# An antibody against a Halomicroarcula DUF7344 protein

A tyrosine stands on a strand beside a helix, where an antibody Fv is modelled against a DUF7344 domain-containing protein from Halomicroarcula. All structures and binding effects here come from computation, not measurement.

Target sequence: MAAQRSEPGPDELPERVVSDFLSADTCRVALSILDERGEPMVVEDLATAVVAARDDVAASDVTDGDRAAVCEELYDEHIPKLTATGVLSYDSMLGTVTLLRRGLVGRGRA

Starting design: VH: QVQLLQSGAELVRPGSSVKISCKASGYTFTDFFIHWVKQRPGQGLEWIGQIDPGTDRTHYNGNFRDKATLTADKSSSTAYMHLSSLTSEDSAVYFCARMDPNRPWLDYWGQGTLVTVSA VL: DIQMTQSPASLSVSVGETVTITCRASENIHLLLIWYQQKQGKSPQLLVYAAVMLADGVPSRFSGSGSGTQYSLKINSLQSEDFGSYYCQHLNLRYGTFGAGTKLEIK

Structure prediction before any mutation:
Amino acid sequence: MAAQRSEPGPDELPERVVSDFLSADTCRVALSILDERGEPMVVEDLATAVVAARDDVAASDVTDGDRAAVCEELYDEHIPKLTATGVLSYDSMLGTVTLLRRGLVGRGRA
Amino acid sequence: QVQLLQSGAELVRPGSSVKISCKASGYTFTDFFIHWVKQRPGQGLEWIGQIDPGTDRTHYNGNFRDKATLTADKSSSTAYMHLSSLTSEDSAVYFCARMDPNRPWLDYWGQGTLVTVSA
Amino acid sequence: DIQMTQSPASLSVSVGETVTITCRASENIHLLLIWYQQKQGKSPQLLVYAAVMLADGVPSRFSGSGSGTQYSLKINSLQSEDFGSYYCQHLNLRYGTFGAGTKLEIK
């Protein structure tokens, strides 16, 4: 029988898991943006914001290719790991993510 | 109580097709993805693909893109897999399994459906 | 497409021994690795998720480890109920790949 999991807090996560997702620039920047915004974001909008922050350009200057590449990275690598560890909530019907644990990435550029 | 109940065994001829059902109960059908997995006798698990019943979005293992078609019927809480152009290599047990997109592992599995392709 | 190479294909071991099963991914899978146990004639059951997190109800003699492309499942002090097949899986929100499996036989 599959167990129903409660969300672990950040202080309950293995250090290796936390260090891994914080070591990826895309992941760290995405978490900073979500922490600053304080509200759910559509994943494609988050991808746009990540490219804009990473490349120091306006959101309107982000190319479709760059947005798509970050969006793919978020879906394939980061969102599954962050949801499994209780850092994010993902709504598959709305295509949105919500930060559940704040302050994990407050050490970086916000 | 979460349950995935699959349709019964199929005995079919080469070149035909089959449609396997997976009826979900005990949870909100559109909140979870349904995955399909193949297991040939005495062999390992092979991922076929997934469907999000809430959006009808699908993703397939490349080896199955021309073999399997996944659908879902929200009104009956049932997922389906259609297998086409059957050969003896399609003889296997096929499982459906549930995934919470917030907990990406296969937590509940159906009982399996045996498909036998025989001349 | 990510390939998962699982080894060994089979093991014959005695109760009380320690067993290690390995999975190697063709590229970094960032701890997105799951271990399942399948008893003969039954559906697979979750053992480990996120490579290192033990699922509820799984005995503490099981543990997962690894990072990057190399992952392992360890079973300490093997019990008679541990025989069966073990599978690793890389799974994200769009696709998944199973390892070929390891059949664990009790001597």

H: and L: mark the antibody's heavy and light chains, numbered sequentially along each; unprefixed residues belong to the target. The tyrosine is Y90, and the helix carries acidic E72, D76 and E77, followed by I79, P80, K81, T83 and A84. Each variant is built on and compared with the current lead, initially the starting design.

## The heavy-chain edge and the third loops

Problem: What is the expected effect on binding of Y to M at position H:108?

Solution: Essentially none is expected, so the lead stands. The tyrosine, in CDR-H3, rests against A2, whereas methionine finds no lasting partner. Elsewhere, H:T55 reaches M93. The A2 contact appears dispensable.

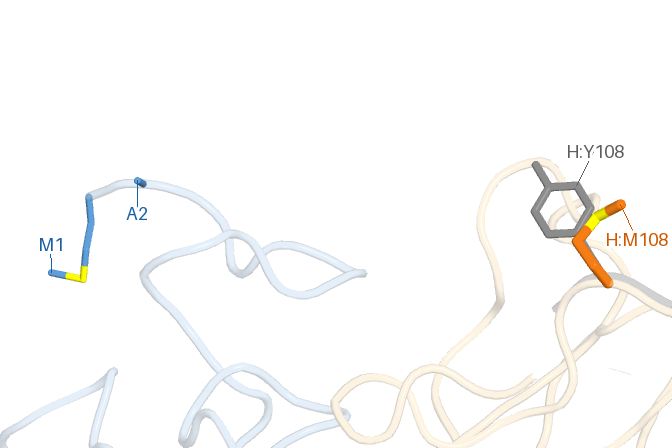
Y to M at position H:108 near M1 and A2, with the old side chain gray, the new one orange and target residues blue. Throughout, dashed lines are the polar contacts of just the one model drawn; the text goes by what most predictions agree on, which may be fewer bonds.

Problem: Is any binding penalty predicted from R to A at position H:103 together with N to H at position L:92?

Solution: Yes, a large one, and the pair is dropped. H:R103 hydrogen-bonds to the backbone of R5, and L:N92 to that of D76. The variant cannot be placed reliably on the target, so its contacts are unknown and neither change can be singled out.

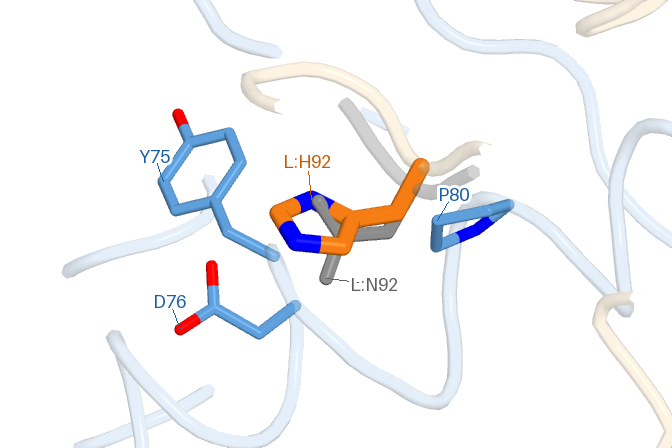
N to H at position L:92, with Y75, D76 and P80.

Problem: Is F to Q at position H:33 likely to strengthen binding?

Solution: No, it is predicted to be neutral and is not kept. The CDR-H1 ring touches S92, while glutamine makes no stable contact. A new hydrogen bond from the H:P101 backbone to T83, and contact between L:D56 and Q4, may compensate.

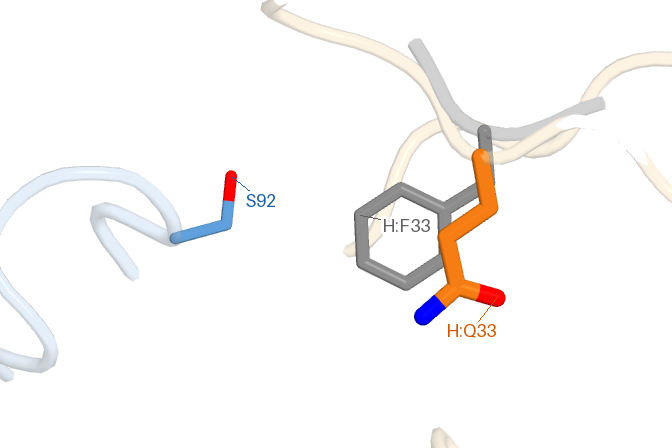
F to Q at position H:33, with S92.

## The acidic helix and the R5 flank

Problem: Consider L to N at position L:32. Does it raise, lower or preserve predicted binding?

Solution: It raises it, and this variant becomes the current lead. The CDR-L1 leucine lies against E77, P80 and K81. Asparagine still touches P80 and hydrogen-bonds to the backbone of E77 and K81, so a small amide seems to suit this polar spot better than a hydrocarbon. Meanwhile the H:P101 backbone bonds to T83 and L:L93 reaches Y75, though H:N102 no longer rests on T83.

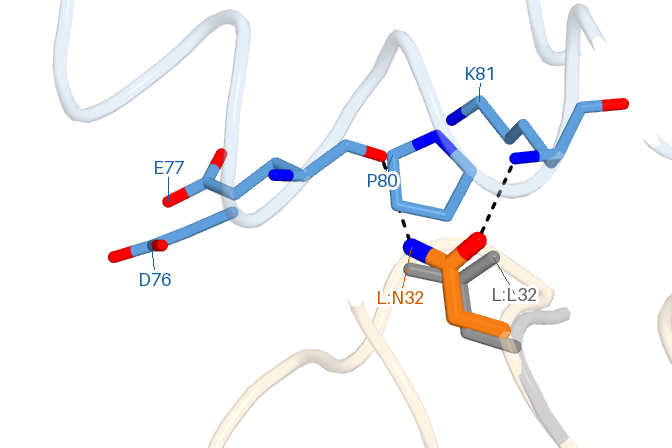
L to N at position L:32, with D76, E77, P80 and K81.

Problem: With R to N at position L:94, would the modelled binder be stronger or weaker?

Solution: Weaker, so arginine stays. From CDR-L3 it forms salt bridges with E72 and D76, whereas the shorter, neutral asparagine only grazes Y75 and D76. Losing a positive charge beside these acids is the likely cost.

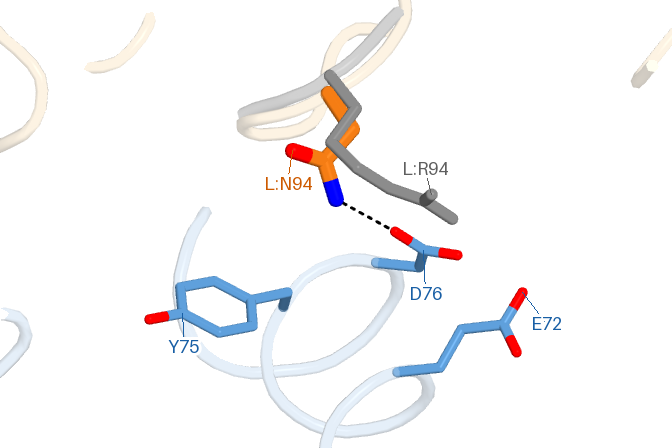
R to N at position L:94, with E72, Y75 and D76.

Problem: Does R to M at position H:103 improve predicted binding, or is it a liability?

Solution: Neither, and the lead is unchanged. In the current lead this arginine has no persistent contact, and methionine merely brushes R5. The charge here appears unnecessary.

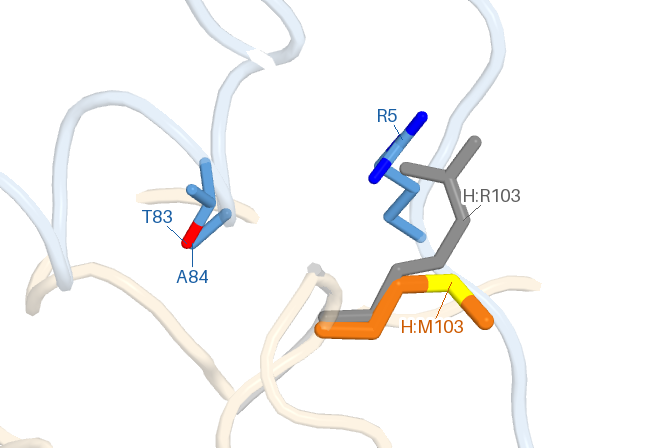
R to M at position H:103, with R5, T83 and A84.

Problem: What is the expected effect of R to I at position H:103 with Y to W at position L:49?

Solution: They are expected to diminish binding and are discarded. Isoleucine gains contact with R5, and tryptophan rests on A84, as the framework tyrosine does in the current lead. The backbone hydrogen bond to T83 passes from H:P101 to H:N102, which also bonds to the A84 backbone. These contacts do not explain the loss or assign it to either change.

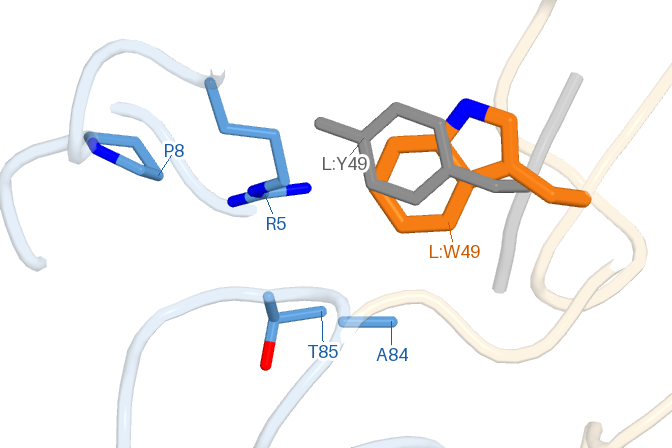
Y to W at position L:49, with R5, P8, A84 and T85.

## Around S92, Y90 and A84

Problem: Is any binding penalty predicted from D to H at position H:52?

Solution: None; it is a bonus, and the variant takes over as the current lead. The CDR-H2 aspartate hardly reaches S92. Histidine hydrogen-bonds to it and lies against both S92 and M93, probably because its ring offers a polar nitrogen and a flat surface together. H:P101 also takes the place of H:F33 against S92.

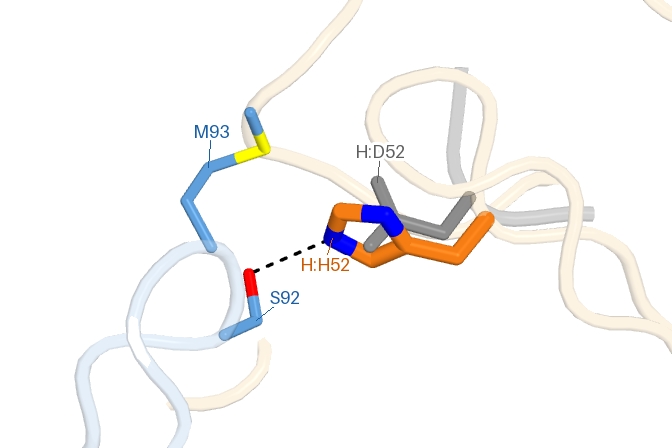
D to H at position H:52, with S92 and M93.

Problem: Is N to F at position H:102 likely to strengthen binding?

Solution: No, it is predicted to weaken it, so asparagine stays. That residue touches S89 and Y90 and hydrogen-bonds to the Y90 backbone, which a phenyl ring cannot do. Phenylalanine meets I79, T83 and Y90, its backbone bonding to T83 and A84, but the antibody shifts. Although H:R57 gains a salt bridge with D76, H:H52 loses S92 and M93. The new contacts apparently cannot repay those losses.

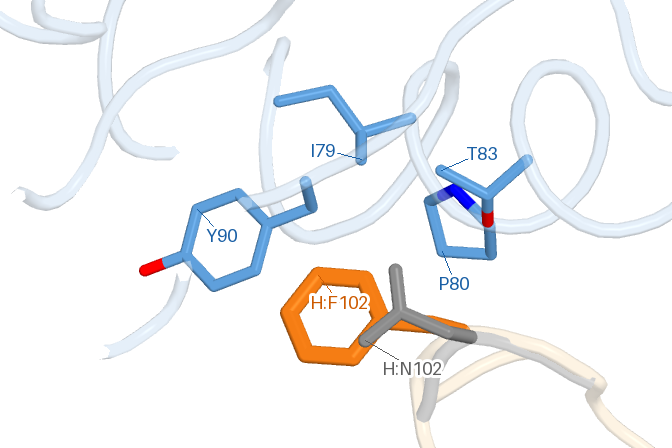
N to F at position H:102, with I79, P80, T83 and Y90 and the old binder laid onto the new pose.

Problem: Consider Y to G at position L:49. Does it raise, lower or preserve predicted binding?

Solution: It lowers it, and tyrosine is retained. Glycine has no side chain to cover A84. L:M53 leaves P14 for A84 and T85, and L:L31 reaches R16, but this rearrangement seems a poor substitute for the ring.

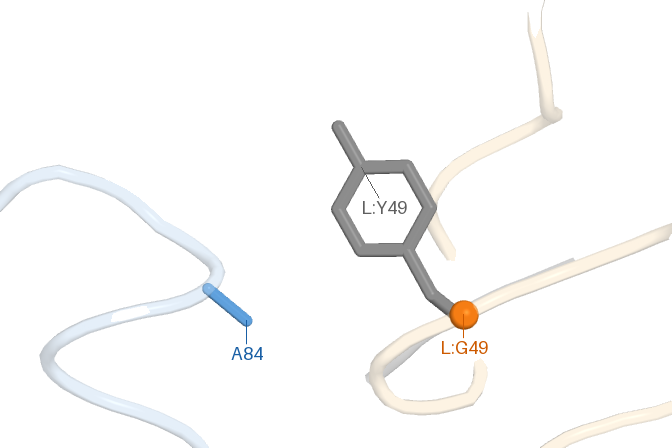
Y to G at position L:49, with A84.

## The light-chain loops and the outer rim

Problem: With L to M at position L:93 and R to K at position L:94, would the modelled binder be stronger or weaker?

Solution: Neither; it is comparable, and the lead holds. Leucine touches Y75, I79 and Y90, while methionine touches P80 and Y90. Lysine keeps the salt bridge with D76, arginine's only partner in the current lead. Both changes conserve the chemistry, which may explain the tie. H:R103 also comes close to the like-charged R5.

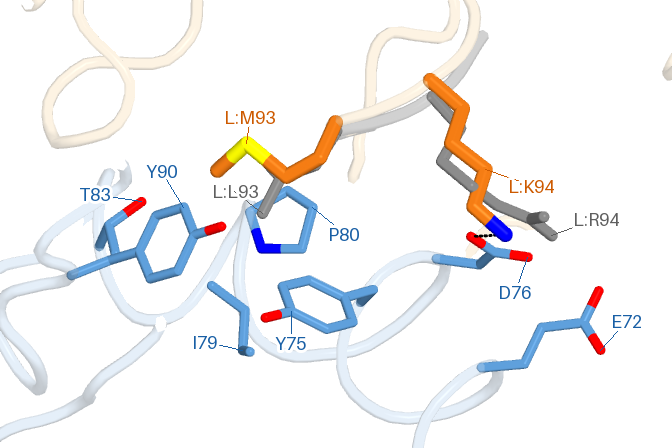
L to M at position L:93 and R to K at position L:94, with D76, P80, Y90 and neighboring residues.

Problem: Do L to Y at position L:31 and M to I at position L:53 improve predicted binding, or are they a liability?

Solution: Neither, so they are left out. Tyrosine adds R16 to leucine's contacts with V17 and D20. Isoleucine meets P14 as methionine does, and L:V52 joins it. Extra contact along this edge seems to bring little.

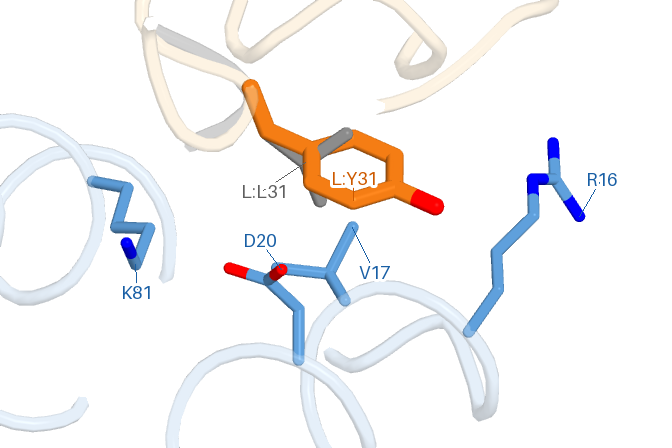
L to Y at position L:31, with R16, V17, D20 and K81.

Problem: What is the expected effect of L to R at position L:93?

Solution: It is expected to diminish binding and is set aside. Arginine retains Y75 and Y90, even hydrogen-bonding to Y90, but gives up I79. H:P101 loses its bond to T83, and H:W105 its contact with A84. A charged group probably fits this largely nonpolar patch badly.

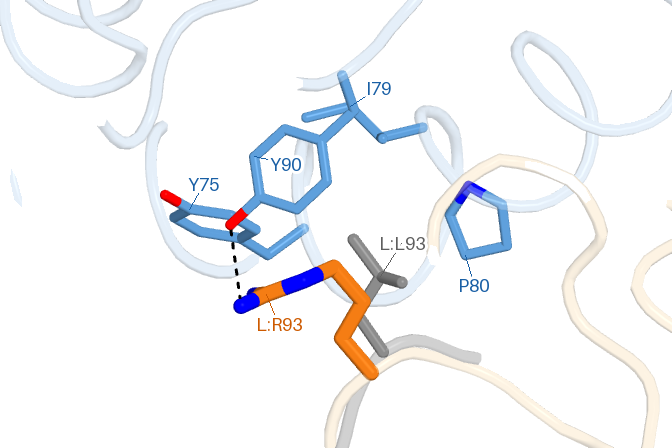
L to R at position L:93, with Y75, I79, P80 and Y90.

Problem: Is any binding penalty predicted from R to N at position H:57?

Solution: None, and no bonus either, so the lead remains. Neither residue makes lasting contact from this CDR-H2 position, which presumably leaves little to gain or lose.

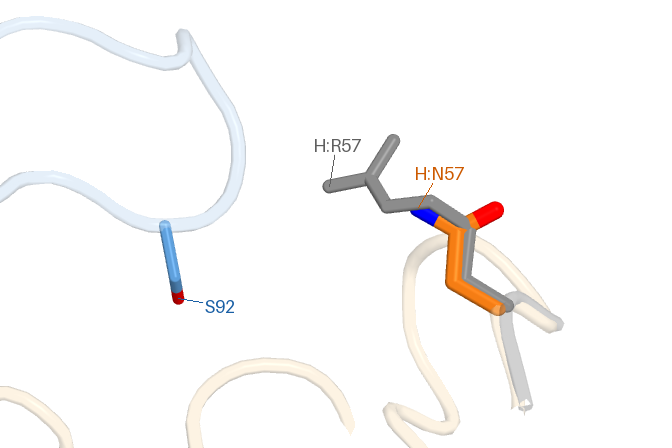
R to N at position H:57, with S92.

Problem: Is R to K at position L:94, on its own, likely to strengthen binding?

Solution: No, it is predicted to be neutral and is not adopted. Lysine lies against D76 and preserves the salt bridge, while L:L31 loses V17. Given the weaker asparagine variant, positive charge seems to matter more than which residue supplies it.

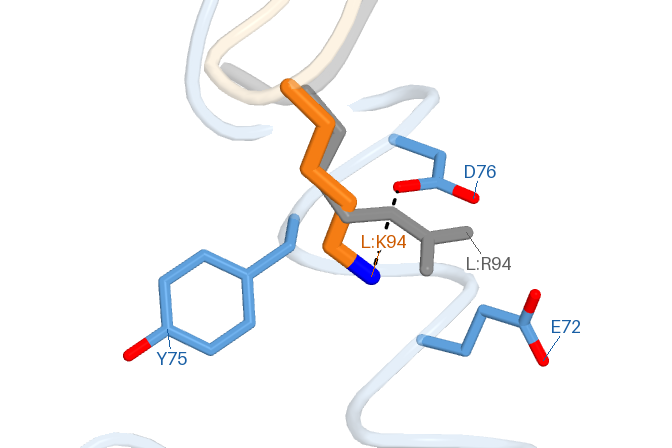
R to K at position L:94, with E72, Y75 and D76.

Problem: Consider D to G at position H:56 with L to Y at position L:93. Do they raise, lower or preserve predicted binding?

Solution: They raise it, and both enter the current lead. Tyrosine keeps leucine's contacts with Y75, I79 and Y90, adds P80 and hydrogen-bonds to T83. An uncharged ring with a polar tip plausibly suits this patch. Neither residue at H:56 has a stable target contact, but glycine could alter the loop, so the credit belongs to the pair.

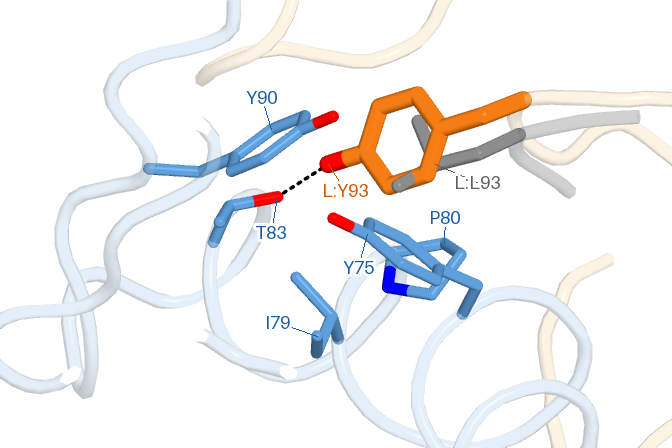
L to Y at position L:93, with Y75, I79, P80, T83 and Y90.

Problem: With D to N at position L:56, would the modelled binder be stronger or weaker?

Solution: Neither; it is comparable and is not kept. The CDR-L2 aspartate skims R5 and S6, and asparagine skims Q4. Such glancing contacts probably count for little.

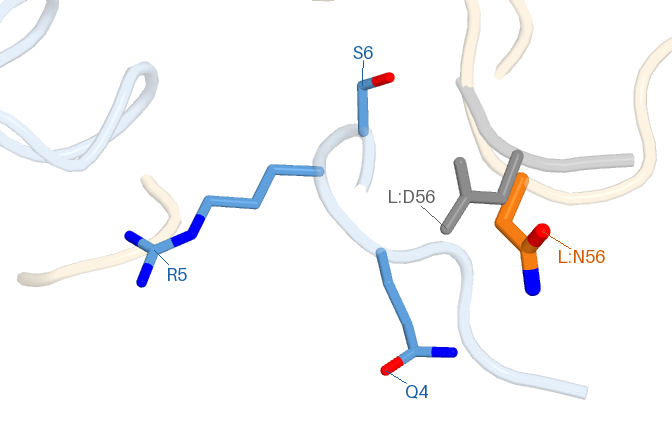
D to N at position L:56, with Q4, R5 and S6.

## The complete interface

The best design carries L to N at position L:32, D to H at position H:52, D to G at position H:56 and L to Y at position L:93. It is predicted to bind far better than the starting design, and its interface is modelled with confidence.

Final design: VH: QVQLLQSGAELVRPGSSVKISCKASGYTFTDFFIHWVKQRPGQGLEWIGQIHPGTGRTHYNGNFRDKATLTADKSSSTAYMHLSSLTSEDSAVYFCARMDPNRPWLDYWGQGTLVTVSA VL: DIQMTQSPASLSVSVGETVTITCRASENIHLNLIWYQQKQGKSPQLLVYAAVMLADGVPSRFSGSGSGTQYSLKINSLQSEDFGSYYCQHLNYRYGTFGAGTKLEIK

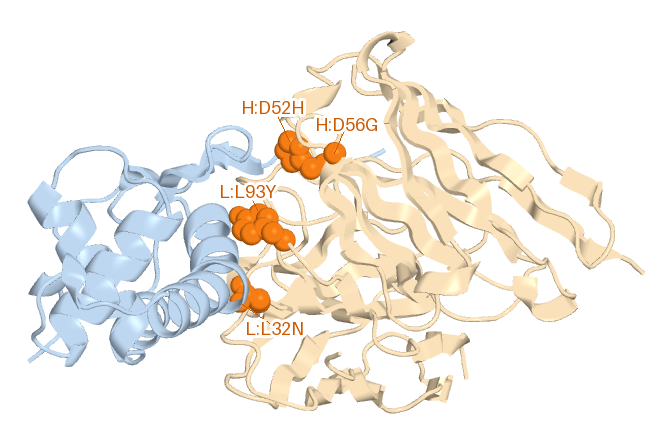
The whole final complex, with the target pale blue, the binder pale orange and side chains that differ from the start as orange spheres.

Along the helix, the predictions favor a small amide at L:32 for the backbone of E77 and K81, and arginine or lysine at L:94 for D76. Beside Y90 they favor an uncharged, largely nonpolar residue at L:93, with tyrosine best when paired with glycine at H:56. They also favor asparagine at H:102 for the Y90 backbone, histidine at H:52 for S92 and M93, and tyrosine at L:49 over A84. H:P101, H:P104 and L:H30 complete the core but are never varied.

The predictions argue against removing the charge at L:94, adding one at L:93, placing a bulky ring at H:102 or emptying L:49. They also disfavor isoleucine at H:103 with tryptophan at L:49 and, most strongly, alanine at H:103 with histidine at L:92. The changes tried at H:33, H:57, H:108, L:31, L:53 and L:56 leave predicted binding about the same.